The surface this antibody covers is a loop and its neighboring helices on a gluconate 2-dehydrogenase subunit 3 family protein from Alteromonadaceae. It mixes small and hydrophobic side chains with charged ones, mostly acidic. All structures and binding effects described here are computed, not measured.

The target sequence: MNMSRRDALKTLMLGSGVALASSSLLSVANRVYAAVAKGEAMDLAFLKADQAKDIELMTHIILPKSAELPGAQDVAIVPFIDAVYAKLMSAEEQEKFLRGLSLVQKQFREEQGASFSQASEDARVSFISALYNLPESDKWETLKLIDLSQAPAGKEDIYHLYHFLFNLRALTLEGYFNSELVGESVTAYLPVPGPYDADMTIDENTRVWSIN

The starting antibody Fv: VH: QVQLTESGPGLVAPSQSLSITCTVSGFLLSYNGVHWVRQPPGKGLEWLVVIRGQGKKSYNSALKSRLSISKDNSKSQVFLKMNSLQTDDTAMYYCARGKDMSYWGQGTTLTVSS VL: DIELTQSPATLSVTPGDSVSLSCRASQSVDDQLHWYQQKSHESPRLLIKYASESMSGIPSRFSGSGSGTDFTLSINSVETEDFGMYFCQQSDDDLFTFGGGTKLEIK

The two are predicted to dock like this:
Amino acid sequence: MNMSRRDALKTLMLGSGVALASSSLLSVANRVYAAVAKGEAMDLAFLKADQAKDIELMTHIILPKSAELPGAQDVAIVPFIDAVYAKLMSAEEQEKFLRGLSLVQKQFREEQGASFSQASEDARVSFISALYNLPESDKWETLKLIDLSQAPAGKEDIYHLYHFLFNLRALTLEGYFNSELVGESVTAYLPVPGPYDADMTIDENTRVWSIN
Amino acid sequence: QVQLTESGPGLVAPSQSLSITCTVSGFLLSYNGVHWVRQPPGKGLEWLVVIRGQGKKSYNSALKSRLSISKDNSKSQVFLKMNSLQTDDTAMYYCARGKDMSYWGQGTTLTVSS
Amino acid sequence: DIELTQSPATLSVTPGDSVSLSCRASQSVDDQLHWYQQKSHESPRLLIKYASESMSGIPSRFSGSGSGTDFTLSINSVETEDFGMYFCQQSDDDLFTFGGGTKLEIK
């Protein structure tokens, strides 16, 4: 199935009720991936370099490379996420994302005693996997919470934390499945995707968290 | 902001090896190539080598047997090694970012002398 | 390897003159040619990328043109701050080269 033909008719749902047209996301992906393939310098428009580094490491945990399938490290996911937020998201949505990132970084430092980028891979994987590994009832309540346009009083931290985690995973999967590499190698082995295919579990033995 | 900073030994004896480091900030090595370029005193620019974001390397063909390049993405460092130094390897050594080399370091001087 | 030949090697002018610096490639590099200025004791400064795209902050008196094998850097009404070395550089997919340079000096 060619993702580009079907993507023109769909939207990606993000936190706070934000909906992005699949055609807009594909346009951003195509431009970013072409520039990276040509070796063009990739200036960040939204993220600072240290923020982008931590997000890069998180995407490697969300979609790890295996012997059979490419991972997030094989695709320019971070430049894609940076461009989506810079071009398609409001200043308010930008602030929510960065606030959630800051909370992940803070909690990691408090628990592990080191910055996210300086810690061991095992520490990063355990921490991020634990955040995504919610009981099913908590997943539903979290989805309802982050769909609100603003954090409820008294729930600012959990709102921003999970708003960030939800959007990060959604955009990582979107960028991954919009890549030419994945379209050639992964789509040949997967069933025809439905409206929520960016959240689809690739392998139960991977550390990829599913929202289903 | 984008910055590149070279550091090296300054003075090296003939037949020894050069090791110099480019430390970068303001961008990710995973998505940006870094070049090494040298300039002998009073002479023009000579491109040496590039390591691209994905790790693909290309070398000046006349110098390929003496050059190696590597990087550590987590430390934001690019490493150049050059073997069998001779006095005509005396030059200013620069690192630069991107296919168009839009950002340059200030350079580090290497003198090859006994 | 692609060779770049810059001419003239030296260009002596009076401030206010308009000049053209030439860069010729041994084979087509399409638009993959860039122009740099280097003043004494400084790193090279990118002026023009991809033959004709001016970098932010570069005075409008600098412009680039050409494609394929023949490229020109034009400086309209040279100012005293413009004296120094000018290099072209090609960015073929795998290999990179610099021209020999043109020295722009006061007459």

Each chain is numbered sequentially, and residues labeled heavy or light belong to the antibody. At the outset, heavy Leu28, Ser30, Tyr31 and Asn32 in CDR-H1 and Arg97 in CDR-H3 meet the target. Each mutant is built from and compared with the incumbent, the best design so far.

The first mutant changes heavy Asn32 to Tyr, replacing an amide that hydrogen-bonds to the backbone of target Met42. It is predicted to be a weaker binder than the incumbent. No reliable pose emerges, but a long phenol probably cannot reproduce the short amide's bond.

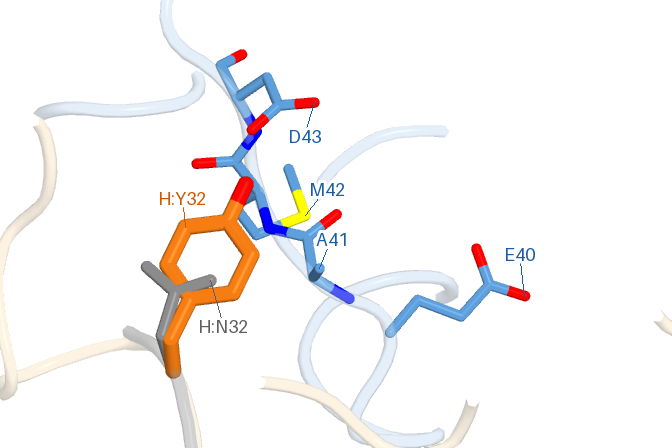
Heavy Asn32 to Tyr, laid onto the incumbent's pose, with the old side chain gray, the new one orange and target Glu40 to Asp43 blue. The close-ups each come from a single predicted structure, whose polar contacts are dashed; only those that persist from model to model count as bonds in the text.

Heavy Lys99, in CDR-H3, grazes target Lys38 and Gly39. With Lys99 changed to His, the antibody is expected to bind less avidly. Its placement is uncertain, and such faint original contacts do not explain the loss.

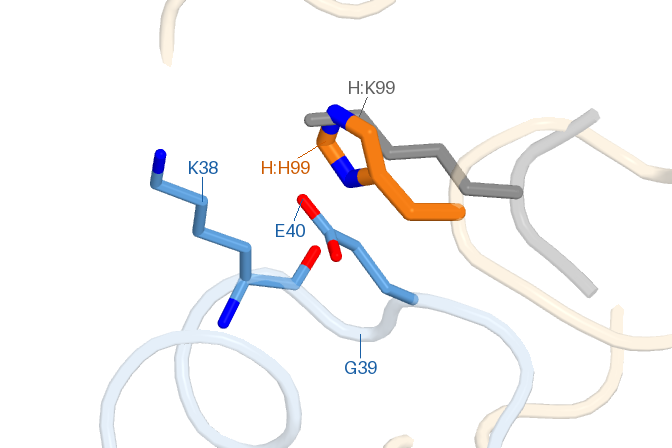
Heavy Lys99 to His, beside target Lys38, Gly39 and Glu40.

Next door, heavy Asp100 has no lasting contact with the target. Changing Asp100 to Glu is predicted to be highly favorable, and this mutant becomes the incumbent. Glu100 hydrogen-bonds to the backbone of target Ala41, suggesting that the extra methylene brings the same charge within reach. Heavy Tyr31 also shifts toward target Val36 and Leu44, giving up Ala76 and its hydrogen bond to Glu56.

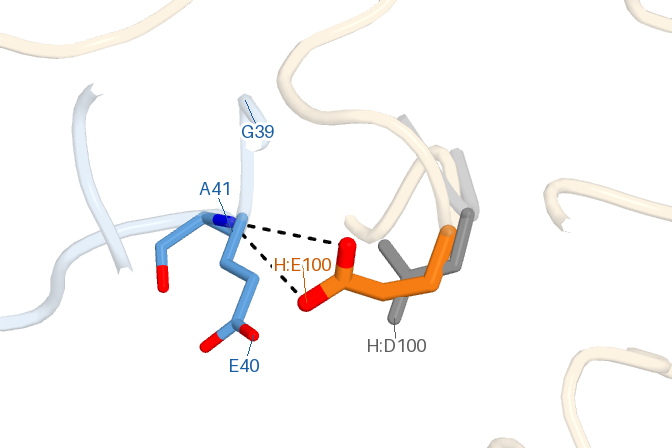
Heavy Asp100 to Glu, beside target Gly39, Glu40 and Ala41.

Heavy Gly98 lies in glancing contact with target Gly39 and Ala41. Changing Gly98 to Phe sharply lowers predicted affinity and leaves the pose unsettled. There may be no room for a ring so near the target loop, or CDR-H3 may need glycine's flexibility.

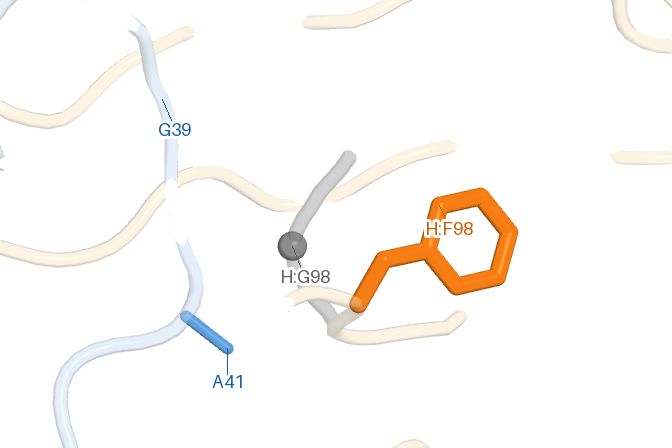
Heavy Gly98 to Phe, laid onto the incumbent's pose near target Gly39 and Ala41.

In CDR-H2, heavy Gln54 brushes target Val36, Asp74, Val75 and Ala76. The computed effect of changing Gln54 to Met is favorable, and the change is kept. Met54 packs against those same residues, although heavy Tyr31 leaves target Val78. A flexible nonpolar chain plausibly suits this largely hydrophobic patch better than an amide.

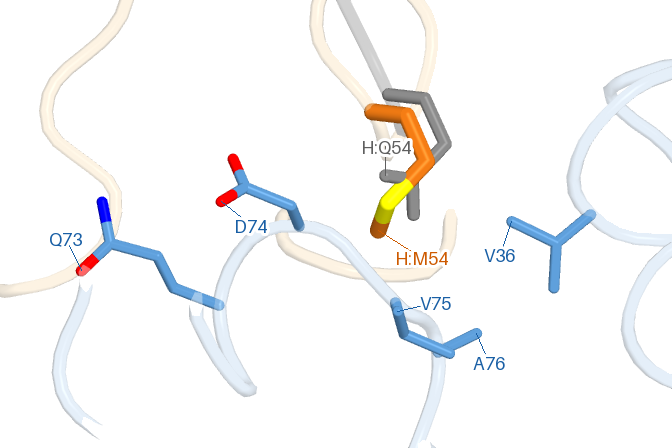
Heavy Gln54 to Met, with target Val36 and Gln73 to Ala76.

The next mutant changes heavy Tyr31 to Val, removing a ring that rests on target Val36, Met42, Leu44 and Pro79. It is modelled as a much weaker binder. Valine retains only Met42 and Pro79, and heavy Lys99 and Glu100 lose their hydrogen bonds to the target backbone. The ring seems both to span the patch and to steady the surrounding interface.

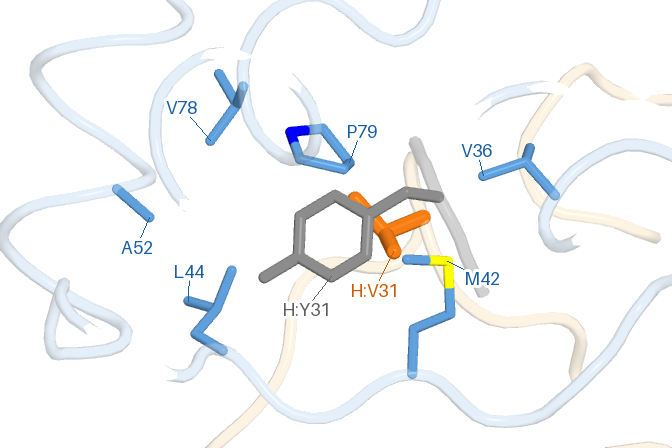
Heavy Tyr31 to Val, among target Val36, Met42, Leu44, Val78 and Pro79.

Heavy Arg97 forms a salt bridge with target Asp43. With Arg97 changed to Leu, the antibody is expected to bind far less avidly, and no dependable pose is found. Leucine offers the carboxylate neither charge nor hydrogen bonds, which probably accounts for the loss.

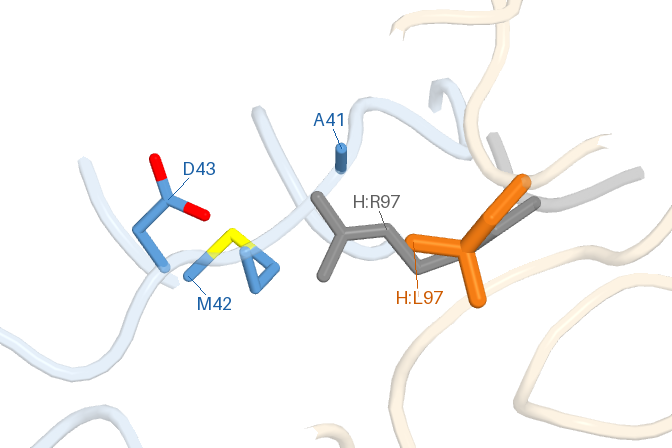
Heavy Arg97 to Leu, beside target Ala41, Met42 and Asp43.

Heavy Asn32 to Trp is paired with heavy Lys99 to Leu. In the incumbent, Asn32 bonds to and packs against target Met42, while Lys99 lies along Gly39 and Glu40, its backbone bonded to that of Gly39. The pair is predicted to be very unfavorable. Without a trustworthy pose the cost cannot be apportioned, though both positions have already resisted other replacements.

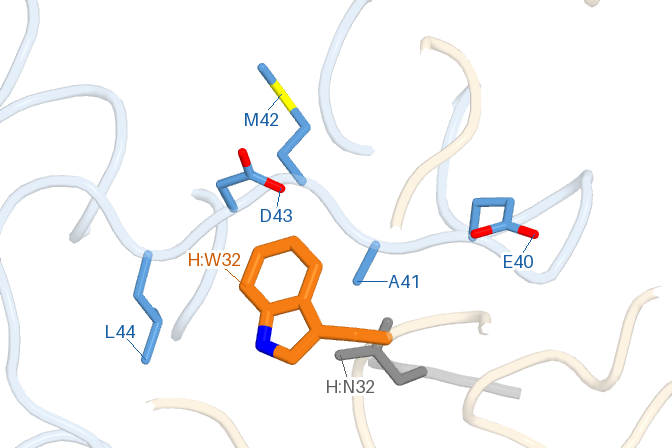
Heavy Asn32 to Trp, beside target Glu40 to Leu44.

Another mutant combines heavy Gly26 to Met, at the fringe near target Ala49, with heavy Asn32 to Ala at the Met42 contact. Together they greatly lower computed affinity, and the placement is again uncertain. Alanine is unlikely to crowd the site, so the missing amide is a reasonable suspect, but Met26 may share the responsibility.

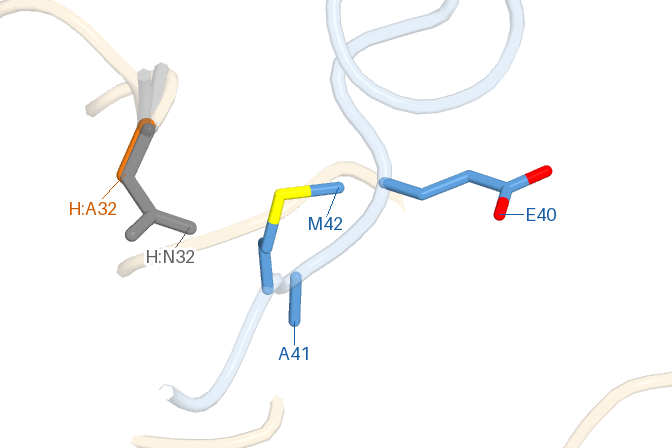
Heavy Asn32 to Ala, beside target Glu40, Ala41 and Met42.

Heavy Phe27 only skims target Ala49. Changing Phe27 to Leu has essentially no predicted effect, and the incumbent stays. Leucine skims the same residue, so the target apparently makes little use of the ring. Added packing elsewhere, including heavy Tyr31 on target Val78, brings no clear benefit.

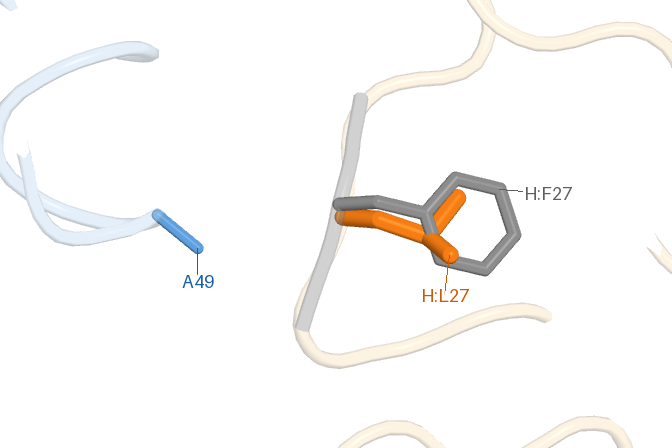
Heavy Phe27 to Leu, near target Ala49.

The following mutant changes heavy Arg52 to Trp, at a CDR-H2 position in faint contact with target Ala37. It is predicted to be a far weaker binder. Tryptophan packs on target Gly39, while heavy Tyr31 abandons Val36, Met42 and Leu44 for Glu56 and Ala76. The bulky indole may gain its own contact at the cost of a better seat for the tyrosine.

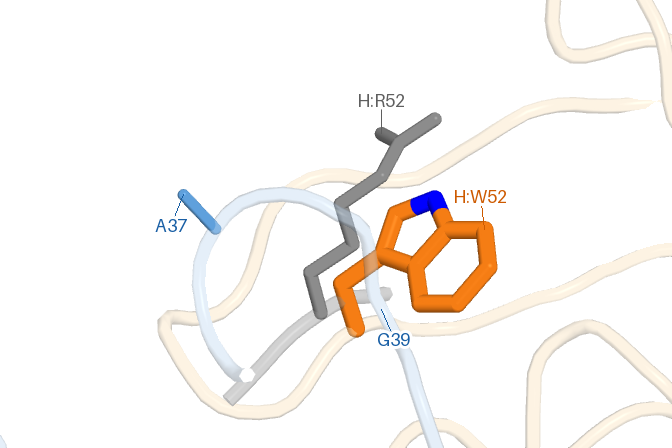
Heavy Arg52 to Trp, beside target Ala37 and Gly39.

Heavy Asn32 to Ile and heavy Glu100 to Asn replace side chains that bond to the target backbone at Met42 and Ala41, respectively. This mutant is expected to bind much less avidly and has no convincing pose. Isoleucine cannot make the amide's bond, and asparagine is shorter than glutamate and uncharged, so either change could be costly.

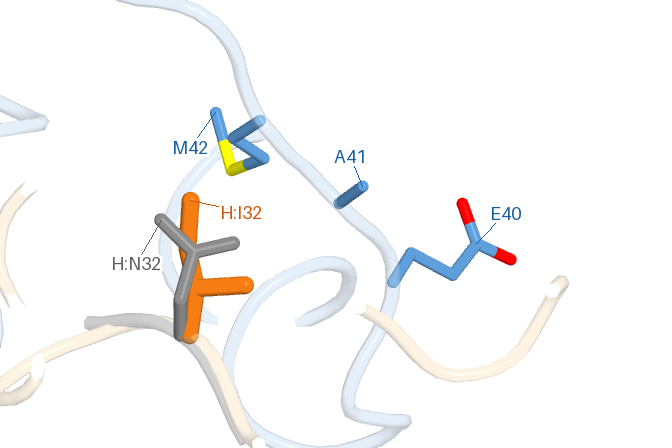
Heavy Asn32 to Ile, beside target Glu40, Ala41 and Met42.

Heavy Leu28 to Arg comes with heavy Ser102 to Ala. The leucine rests on target Ala52, Lys53 and Glu56, and the serine grazes Ala41. The combination is about neutral for predicted binding and is not adopted. Arg28 forms a salt bridge with Glu56 but sits near the like charge of Lys53, so attraction and repulsion may cancel. Ala102 makes no lasting contact, and heavy Glu100 loses its packing on Ala41.

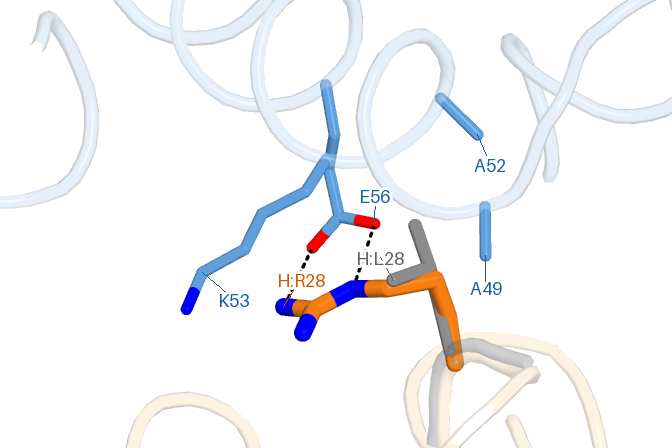
Heavy Leu28 to Arg, with target Ala49, Ala52, Lys53 and Glu56.

Heavy Gly33, which has no steady contact, changes to Ala, while heavy Ser102, just touching target Ala41, changes to Asp. The pair raises predicted affinity and gives a new incumbent. Ala33 packs on target Gly39, whereas Asp102 remains peripheral. Heavy Arg97 gains a bond to the Met42 backbone and Glu100 packs on Glu40, though Tyr31 releases Val36. A snugger fit along the target loop is a likely reason, but neither change can be credited alone.

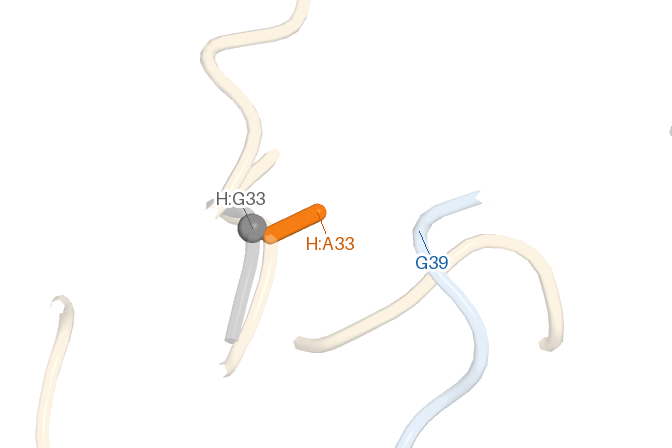
Heavy Gly33 to Ala, beside target Gly39.

Heavy Tyr31 to Gln is combined with light Tyr50 to Leu. The heavy tyrosine now covers target Met42, Leu44 and Pro79, and the light one, in CDR-L2, brushes Glu40. The computed effect is unfavorable. Gln31 misses Leu44, Leu50 has no steady contact, and heavy Glu100 no longer packs on Glu40 and Ala41. Reduced hydrophobic coverage would fit the valine result, although the light change may contribute.

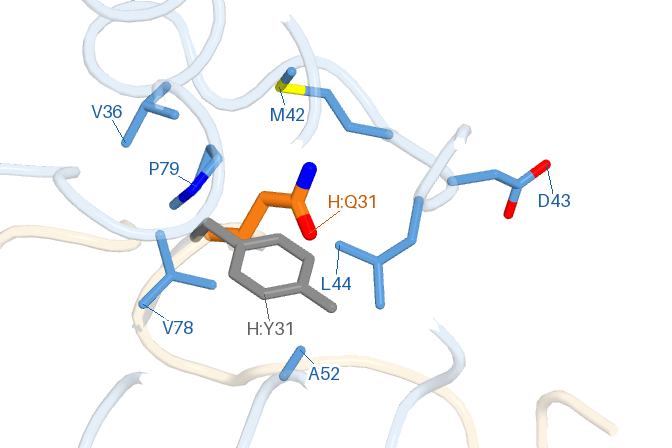
Heavy Tyr31 to Gln, among target residues including Met42, Leu44 and Pro79.

A further mutant changes heavy Ser30 to Gly and heavy Tyr31 to Arg, removing the hydroxyl bonded to target Glu56 and the ring on Met42, Leu44 and Pro79. It is modelled as a much weaker binder, with no secure pose. Losing the bond and putting a charge on a nonpolar patch could each matter.

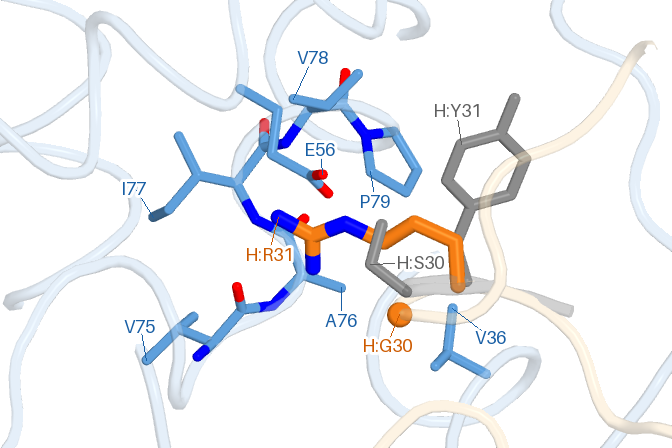
Heavy Ser30 to Gly and Tyr31 to Arg, laid onto the incumbent's pose near target Val36, Glu56 and Val75 to Pro79.

Heavy Ser30, the partner of target Glu56, is then changed alone to His. This antibody is expected to bind less avidly than the incumbent. Histidine keeps the Glu56 bond and adds packing on Glu56 and Gln73 and a bond to the Gln73 backbone. However, heavy Tyr31 slides from Met42 and Leu44 toward Glu56 and Ala76, and heavy Arg97 loses its Met42 bond. As with Trp52, local gains appear to displace more valuable contacts.

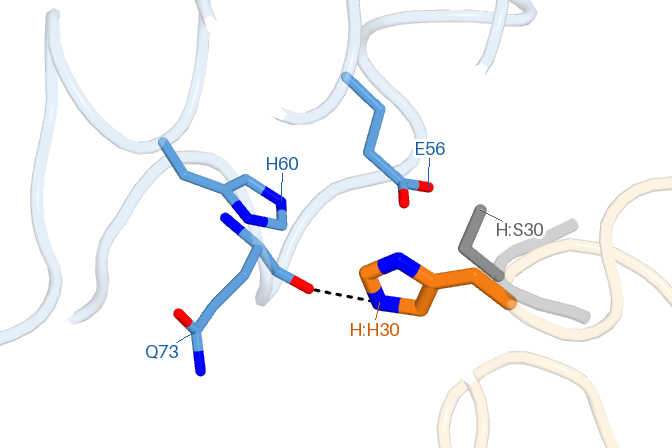
Heavy Ser30 to His, with target Glu56, His60 and Gln73.

The best design overall carries heavy Gly33 to Ala, Gln54 to Met, Asp100 to Glu and Ser102 to Asp. It is predicted to bind far better than the starting antibody, with a confidently modelled interface.

Its sequence: VH: QVQLTESGPGLVAPSQSLSITCTVSGFLLSYNAVHWVRQPPGKGLEWLVVIRGMGKKSYNSALKSRLSISKDNSKSQVFLKMNSLQTDDTAMYYCARGKEMDYWGQGTTLTVSS VL: DIELTQSPATLSVTPGDSVSLSCRASQSVDDQLHWYQQKSHESPRLLIKYASESMSGIPSRFSGSGSGTDFTLSINSVETEDFGMYFCQQSDDDLFTFGGGTKLEIK

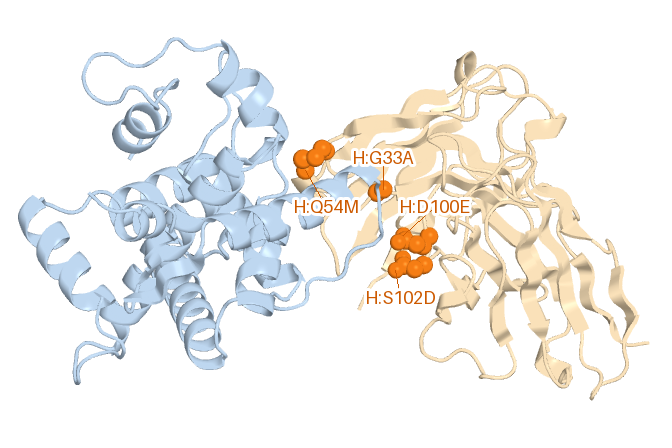
The final complex, with the target pale blue, the antibody pale orange and the side chains that differ from the start as orange spheres.

The predictions favor a binder that fits closely along the target loop from Gly39 to Leu44. Heavy Asn32 supplies a short amide for the Met42 backbone, Glu100 a carboxylate long enough to reach the Ala41 backbone, and Arg97 a positive charge for Asp43. Heavy Lys99 lies along Gly39 and Glu40, with Gly98 kept small and Ala33, favored together with Asp102, resting on Gly39.

Around that loop, the predictions favor an aromatic ring at heavy 31 over target Met42, Leu44 and Pro79, a flexible hydrophobic chain at heavy 54 against Asp74 to Ala76, and a small hydroxyl at heavy 30 for Glu56. Heavy 27 and 28 appear more tolerant. They disfavor replacing heavy Tyr31, Asn32, Arg97 or Lys99, and introducing rings at heavy 30, 52 or 98, particularly when a new contact comes at the price of drawing Tyr31 off its hydrophobic patch.